Engineer: What is the target, and where does the binder sit?

Analyst: It is the sporulation initiation inhibitor protein Soj from Lactobacillaceae, possibly just one domain. The site is mostly helical, with exposed hydrophobic side chains bordered by lysines, arginines and loops. All structures and effects here are computed, and none has been confirmed by experiment.

Engineer: The target sequence is: MRKAVVISFANQKGGVGKTTTVSEVGENLARVYNKKVLMIDIDPQSSLTTLKSNMSKILHDNKKTISDVMMKKTDLIDVILPIKQNLDLAPSTLFLSDVELNLVSATMREIVLQKAINKIKSCYDYVLIDCPPSRGLLTVNALAASNYVIIPVQAEYQALIGMQLLKNTIKNVQNEINSHLNVGGYVITMTSHTNHSNETANSIKKDKFQTLSEISRSIDVADAGVANMATHEYNPDNKAGLQYLRLSKYISKME

The starting design, an 87-residue minibinder, is: SSFDSAFSSLEKTIFNDPDFNKAEMVDAIIDLFDLLLVKASKNGVNFFDLDDDDDDDDDDDDAAAAERQLKSVLSLYKLLYQLYKQR

A model of the two together, with the target as the first chain:
Amino acid sequence: MRKAVVISFANQKGGVGKTTTVSEVGENLARVYNKKVLMIDIDPQSSLTTLKSNMSKILHDNKKTISDVMMKKTDLIDVILPIKQNLDLAPSTLFLSDVELNLVSATMREIVLQKAINKIKSCYDYVLIDCPPSRGLLTVNALAASNYVIIPVQAEYQALIGMQLLKNTIKNVQNEINSHLNVGGYVITMTSHTNHSNETANSIKKDKFQTLSEISRSIDVADAGVANMATHEYNPDNKAGLQYLRLSKYISKME
Amino acid sequence: SSFDSAFSSLEKTIFNDPDFNKAEMVDAIIDLFDLLLVKASKNGVNFFDLDDDDDDDDDDDDAAAAERQLKSVLSLYKLLYQLYKQR
């Protein structure tokens, strides 16, 4: 019987390639490593849901989503959508912003998602959580539910400041809510050839947490997402595909 | 070199074994990629700059060698992908 490894992908800054990283890892674990994978979109911006599914149909058909799970109105199993063989999605909606406000007064507000995930852990090898670009209760819920947190970070100067703020949040969750949470490491995304980008990447690599992979900036990564393909499938000549496969290999060995 | 030996062995397996395990071959290709990353670090070659257009012919033999090896690993991955996609 399966017992899923739960992995949050978190950064307090948006636009760092977090959603793309979740999608690439999910595709690779499912298609290369034949693992049963659930992706959970808990970001009110719903970028992962928009990328992997039909947001208009979800809204038009009034489908139940992670919003309903976080309101304790439905079980997680009842919102899961099949995307591809071995790859499923629990979709988000913009209503998660209102749900997060309501969580402030909820009983056991930090572990709502953990309890929901616990009911379906036997169905999956991995649960991958795409966190909002915040340090609020939705991110805390994801971290409380997780065995590991992975930190996608773009190599730019402001990344260093945001990393410390996120580390403080992770440490608080480890101390107060989930002592089993481990930092998996960084994924340095969208690297370029500028001296500034290289200097920032080197600073990140000197941190106590390891760098799991670096992902070169490439239009093929964005185009692969639009084509609903992993980058290595879209253009096997592009090293970005190998860089995401390197990350996926590491994750496939997590326990 | 250890890279050349590992590359040749993996290439023979992919080309000659019609029943290769996909995940194992991907892992082996990533191991080759990791060897390039370690070698480039020792030689002071910025590996992420190797995917740039050859804007100028620098005389850096280490960078040119690293670029050729990267292209070889990408070509081998492309072969692997095409073969398991057909299976």

What holds them together?

Analyst: The binder's second helix lies across target Val32, Tyr33, Leu242 and Leu245, with aspartates facing Arg246, Lys249 and Lys253. Its third helix meets the stretch from His232 to Leu245, and the loop between them reaches His193 and Lys239. Each variant is compared with the incumbent, the best design so far.

Engineer: What do Val26Thr and Asp49Ser do? Binder Val26, in the second helix, rests on target Val32 and Leu245, and loop residue Asp49 touches His193.

Analyst: Predicted binding is weaker. Both replacements keep those contacts and binder Asp51 reaches His193, but binder Lys22 loses its hydrogen bond to the target's Arg31 backbone. Neither mutation can be singled out.

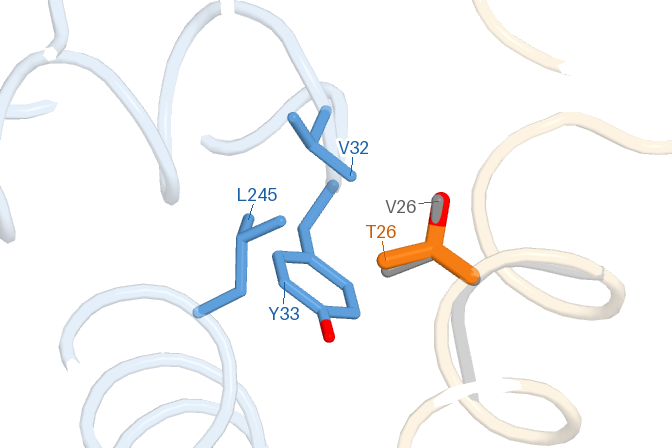
Val26Thr beside target Val32, Tyr33 and Leu245, with the old side chain gray, the new one orange and target residues blue. Here and below, any dashes link polar atoms that lie close in one sampled model; the discussion ignores those that don't recur across predictions.

Engineer: And Val26Thr with Asp59Ala, at a loop position with no lasting target contact?

Analyst: This pair is predicted to impair binding. Thr26 still meets Val32 and Leu245, and Ala59 makes no steady contact, so the contacts leave the decline unexplained.

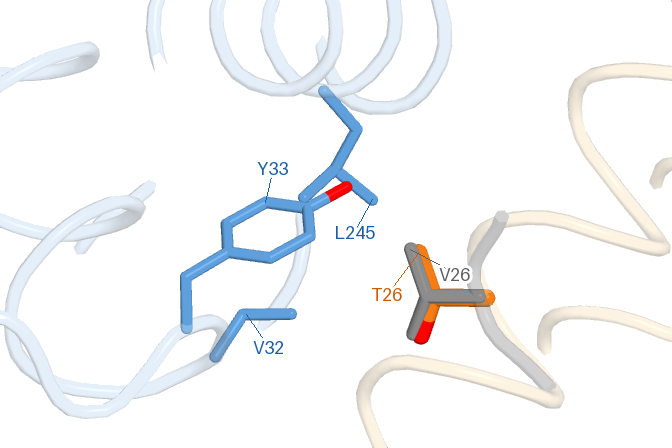
Val26Thr with target Val32, Tyr33 and Leu245.

Engineer: What about Leu74Phe with Tyr77Val, in the third helix? Leu74 sits against target Asp237, Lys239 and Leu242. Tyr77 hydrogen-bonds to His232 and covers Pro236, Leu242 and Leu245.

Analyst: Predicted binding is far weaker, and the binder has no reliable placement. Valine lacks tyrosine's reach and hydroxyl, while phenylalanine may crowd the leucine's space. Either could be responsible.

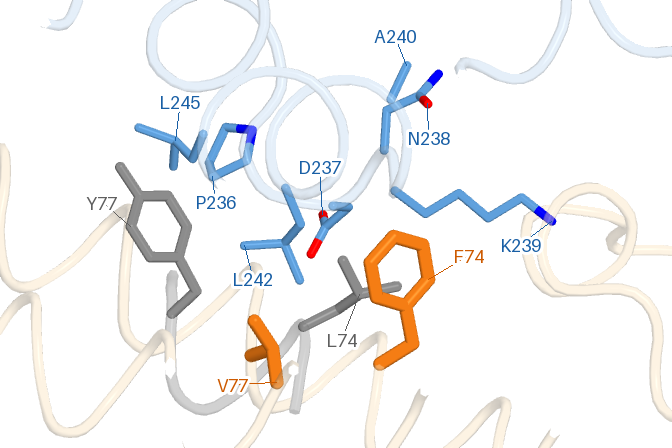
Leu74Phe and Tyr77Val, overlaid on the earlier pose, near target Pro236, Asp237, Lys239, Leu242 and Leu245.

Engineer: Suppose Leu74Lys comes with Ala23Tyr. Ala23, in the second helix, lies against target Tyr33.

Analyst: That is predicted to impair binding severely, leaving the pose uncertain. Lysine would put a positive charge beside target Lys239 and Leu242, and tyrosine adds bulk at a close contact. This variant cannot separate the two.

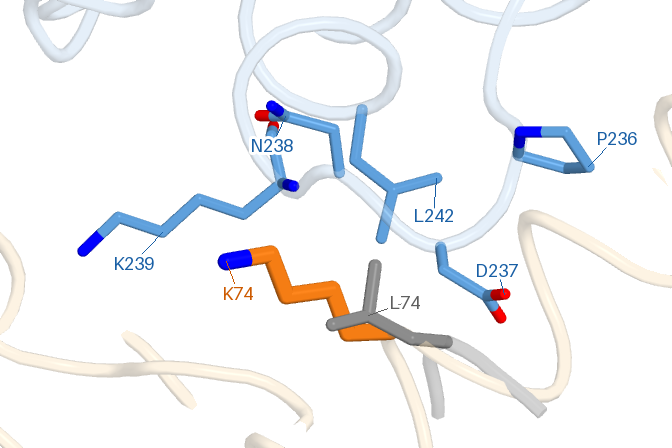
Leu74Lys, overlaid on the earlier pose, near target Asp237, Lys239 and Leu242.

Engineer: How does Ile30Phe fare? Ile30, in the second helix, nestles among target Leu242, Leu245, Arg246 and Lys249.

Analyst: Predicted binding is much weaker, with no dependable pose. The position is closely surrounded, so a rigid aromatic ring probably does not fit.

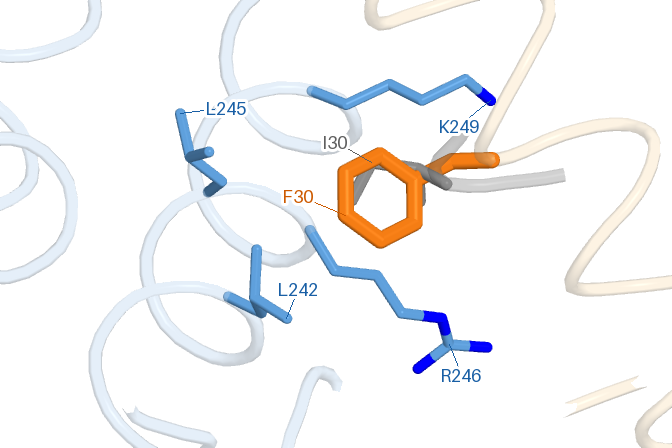
Ile30Phe among target Leu242, Leu245, Arg246 and Lys249.

Engineer: Take Asp31Glu with Asp51Leu. Asp31, in the second helix, forms a salt bridge with target Lys249, and loop residue Asp51 only grazes Lys239.

Analyst: Together they are predicted to impair binding greatly, and no trustworthy arrangement emerges. One lengthens an acid and the other removes an acid near a lysine, but their shares are unclear.

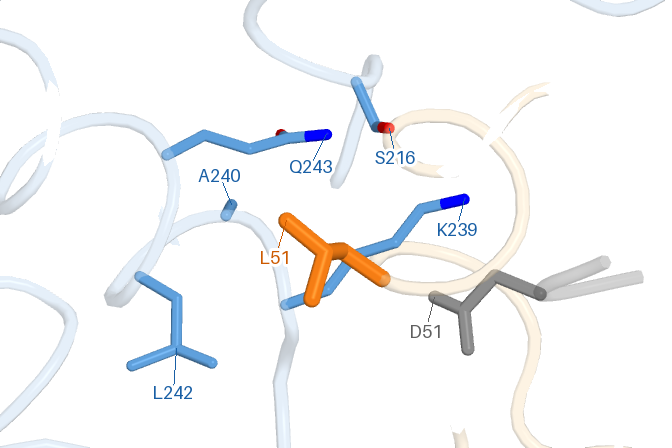
Asp51Leu, overlaid on the earlier pose, near target Ser216, Lys239 and Gln243.

Engineer: And Asp31Glu alone, at that Lys249 salt bridge?

Analyst: Predicted binding is again far weaker and the placement uncertain, so this mutation could account for the previous loss. The charge is unchanged, which suggests that the extra methylene group suits the local geometry poorly.

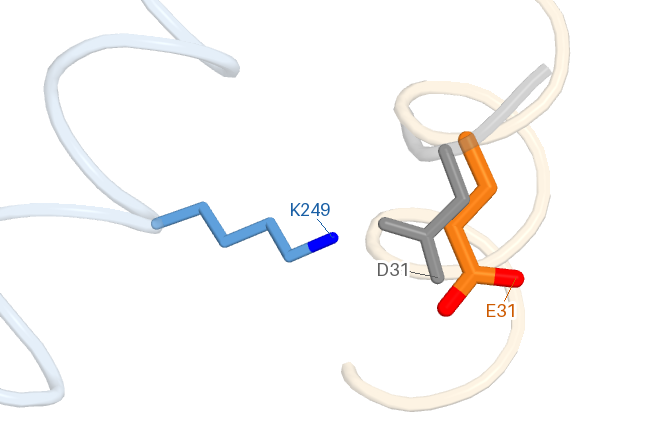
Asp31Glu with target Lys249.

Engineer: What happens with Phe48Tyr and Lys78Glu? Phe48, in the loop, leans on target Glu214 and Gln243, and its backbone hydrogen-bonds to Lys239. Lys78, in the third helix, touches Pro236 and forms a salt bridge with Asp237.

Analyst: Predicted binding is essentially unchanged, so the incumbent stays. Tyr48 keeps the phenylalanine's contacts. Glu78 still touches Pro236 but brings a like charge near Asp237. That salt bridge seems dispensable, unless the tyrosine offsets its loss.

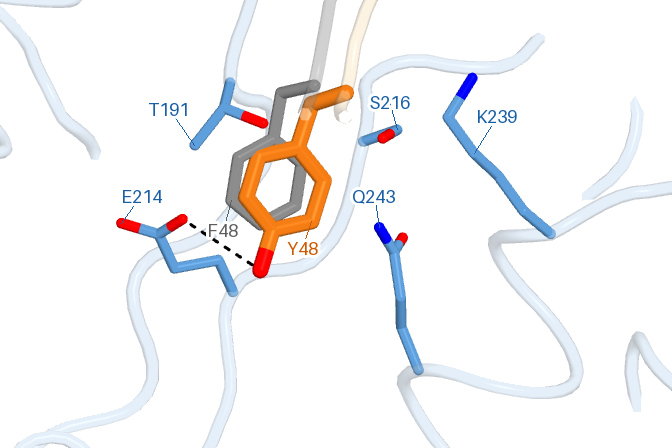
Phe48Tyr near target Glu214, Lys239 and Gln243.

Engineer: What if Asp31Glu joins Tyr77Gln, replacing the ring that spans target His232, Pro236, Leu242 and Leu245?

Analyst: The variant is predicted to impair binding heavily. Glu31 does reach Lys249 here, so a salt bridge alone is apparently not enough. Gln77 hydrogen-bonds to the Pro236 backbone but loses the ring's contacts, and binder Ile30 slips off Leu242. Since Asp31Glu is damaging by itself, the glutamine's cost is unknown.

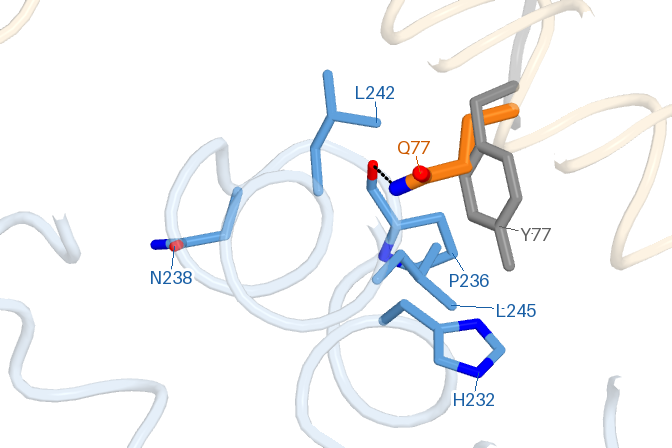
Tyr77Gln near target His232, Pro236, Leu242 and Leu245.

Engineer: How about Phe48Lys with Asp49Ile? The old loop residues touch target Glu214, Gln243 and Lys239, and His193, respectively.

Analyst: They give weaker predicted binding. Lys48 turns to His193, Ile49 has no stable contact, and binder Asp51 gains a hydrogen bond to Ser216. The loop appears to rearrange without making up for what it loses.

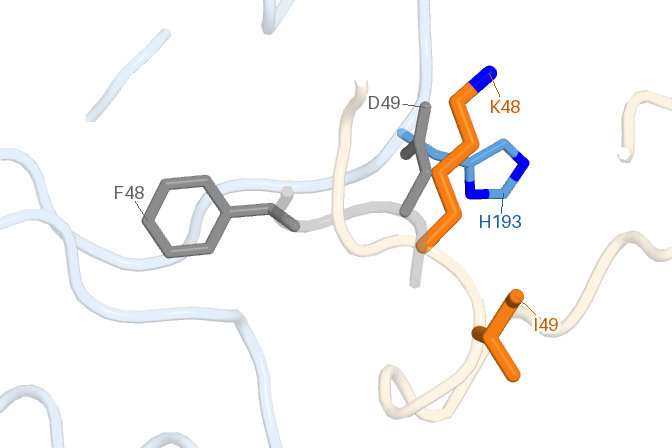
Phe48Lys and Asp49Ile near target His193, with the old binder overlaid on the new pose.

Engineer: Consider Asp31Asn with Asp49Ser, changing the partners of target Lys249 and His193.

Analyst: Predicted binding is much weaker. Asn31 makes a hydrogen bond to Lys249 in place of the salt bridge. Ser49 stays on His193 and adds a backbone hydrogen bond, while binder Phe48 leaves Glu214. The lost charge pairing plausibly matters, though Asp49Ser also appears in an earlier weakened variant.

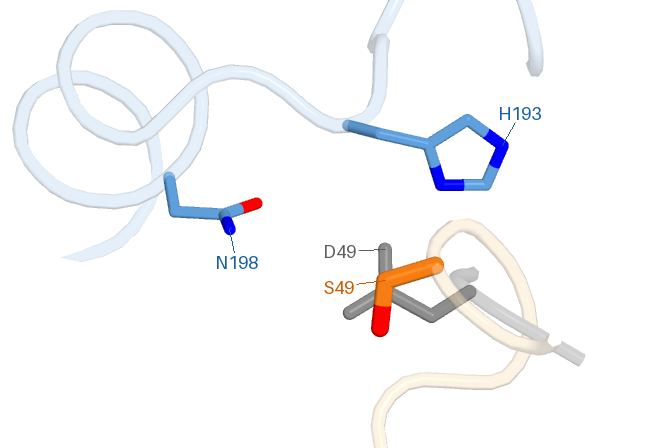
Asp49Ser near target His193 and Asn198.

Engineer: What of Asp34Leu and Leu37Phe, in the second helix? Asp34 forms a salt bridge with target Arg246, and Leu37 rests against the same arginine.

Analyst: They are predicted to impair binding sharply, with no settled pose. Arg246 would lose its acidic partner and face a bulkier neighbor, and either change might be the cause.

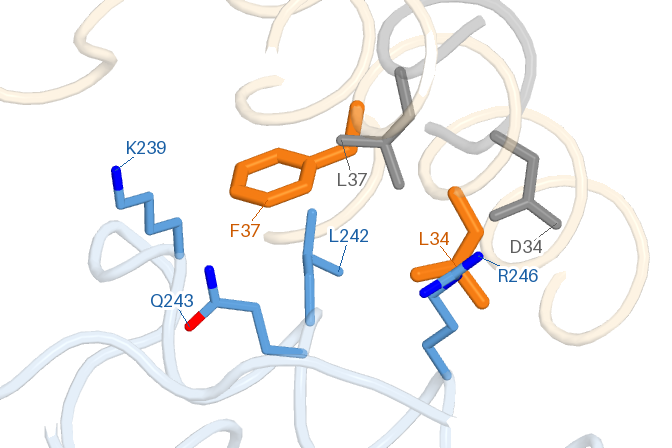
Asp34Leu and Leu37Phe, overlaid on the earlier pose, near target Leu242, Gln243 and Arg246.

Engineer: What does Ala23Tyr do by itself, against target Tyr33?

Analyst: Predicted binding is far weaker, and the binder cannot be placed with confidence. There is probably too little room for the ring. This also means the earlier pairing says little about Leu74Lys.

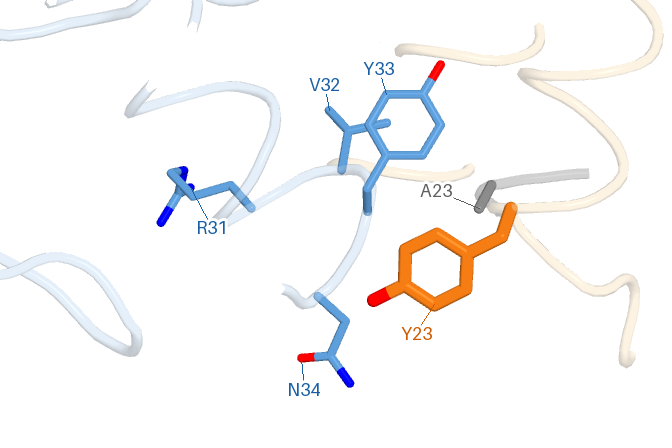
Ala23Tyr near target Arg31, Val32, Tyr33 and Asn34.

Engineer: And Phe48Met with Tyr84Arg? Phe48 lies on target Glu214 and Gln243, while Tyr84, in the third helix, just brushes His232.

Analyst: The pair is predicted to impair binding markedly, and the pose becomes unreliable. Arginine adds positive charge near an already basic site, but the contacts do not establish which mutation matters.

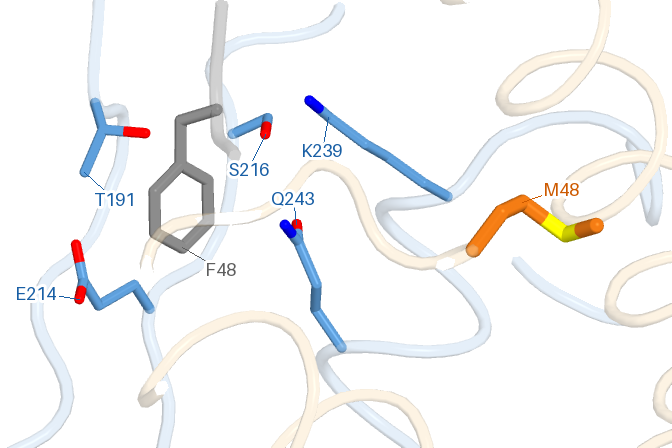
Phe48Met, overlaid on the earlier pose, near target Glu214, Lys239 and Gln243.

Engineer: How do Ile30Val and Phe48Ala fare? They shorten the residue among target Leu242, Leu245, Arg246 and Lys249, and remove the ring from Glu214 and Gln243.

Analyst: Predicted binding is stronger, and this becomes the incumbent, carrying both mutations forward. Val30 leaves Leu242 but keeps its other neighbors. Ala48's backbone hydrogen-bonds to His193, and the backbones of binder Phe47 and Leu50 bond to Lys239, although binder Asp27 loses its backbone bond to Lys249. Valine may fit more easily, or alanine may let the loop settle; neither is isolated.

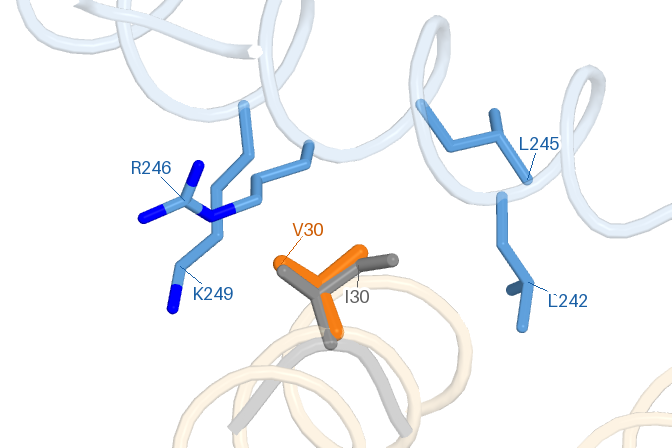
Ile30Val among target Leu242, Leu245, Arg246 and Lys249.

Engineer: On that incumbent, what does Lys22Phe do? In the starting design, Lys22 in the second helix touches target Val32 and hydrogen-bonds to the Arg31 backbone.

Analyst: It is predicted to improve binding and joins the incumbent. Phe22 gives up the hydrogen bond but stays on Val32. A nonpolar ring likely suits that valine better, and the change removes a positive charge near Arg31.

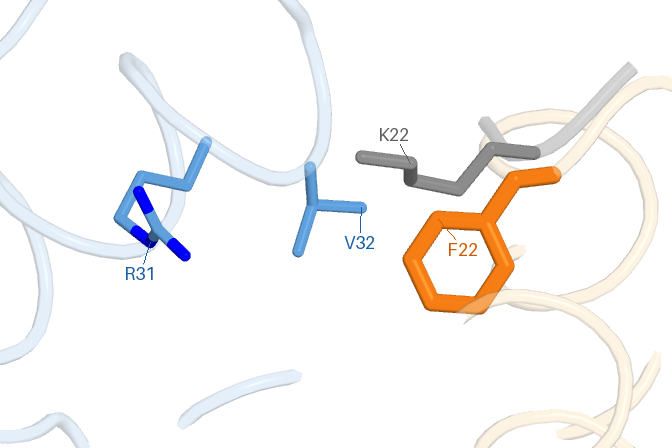
Lys22Phe beside target Arg31 and Val32.

Engineer: What about Val26Thr with Lys42Ala? Val26 meets target Val32 and Leu245, while Lys42, in the second helix, has no persistent target contact.

Analyst: Predicted binding is about the same, and the incumbent stands. Thr26 keeps both contacts, while binder Lys78 packs less against Asp237. Threonine resembles valine in shape and seems tolerable here, so its earlier losses may depend on the accompanying mutations or the background.

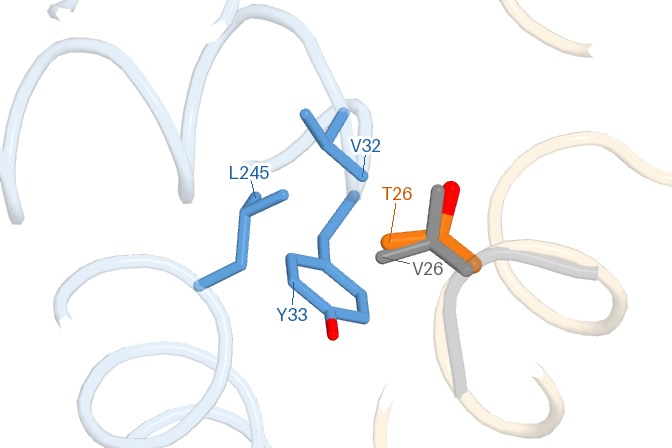
Val26Thr near target Val32, Tyr33 and Leu245.

Engineer: Which design is best overall?

Analyst: The one carrying Lys22Phe, Ile30Val and Phe48Ala, with a confidently modelled interface and stronger predicted binding than the start. Its sequence is: SSFDSAFSSLEKTIFNDPDFNFAEMVDAIVDLFDLLLVKASKNGVNFADLDDDDDDDDDDDDAAAAERQLKSVLSLYKLLYQLYKQR

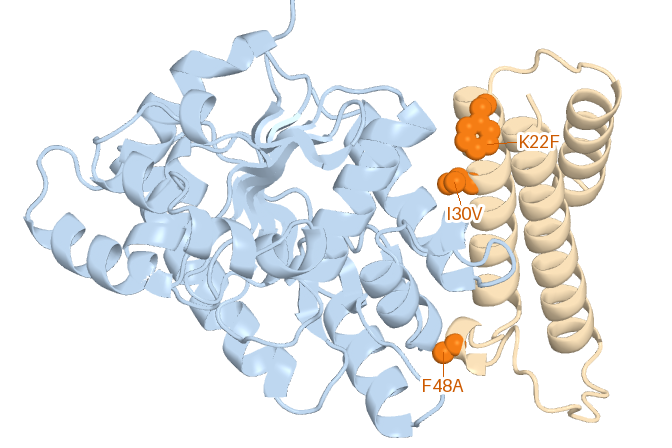
The final complex, with the target pale blue, the binder pale orange and side chains that differ from the start as orange spheres.

Engineer: So what does this target want from a binder?

Analyst: The predictions favor a close-fitting hydrophobic second helix: Phe22 on target Val32, small Ala23 against Tyr33, and compact Val26 and Val30 by Leu245, with Phe33 and Leu37 alongside Arg246. Aspartates at binder positions 27, 31 and 34 pair with target Lys253, Lys249 and Arg246. Position 31 is especially sensitive, since even glutamate does poorly.

In the third helix they favor keeping Leu74 against target Leu242 and Tyr77 against His232 and Leu245, though those positions change only in paired mutations. The Lys78 salt bridge looks less important. The loop can do without a ring at position 48, at least alongside Val30, using backbone hydrogen bonds to target His193 and Lys239. The clearest things to avoid are aromatic bulk at binder positions 23 and 30 and a longer acid at 31, and stripping the acids that face Lys249 and Arg246 also looks risky.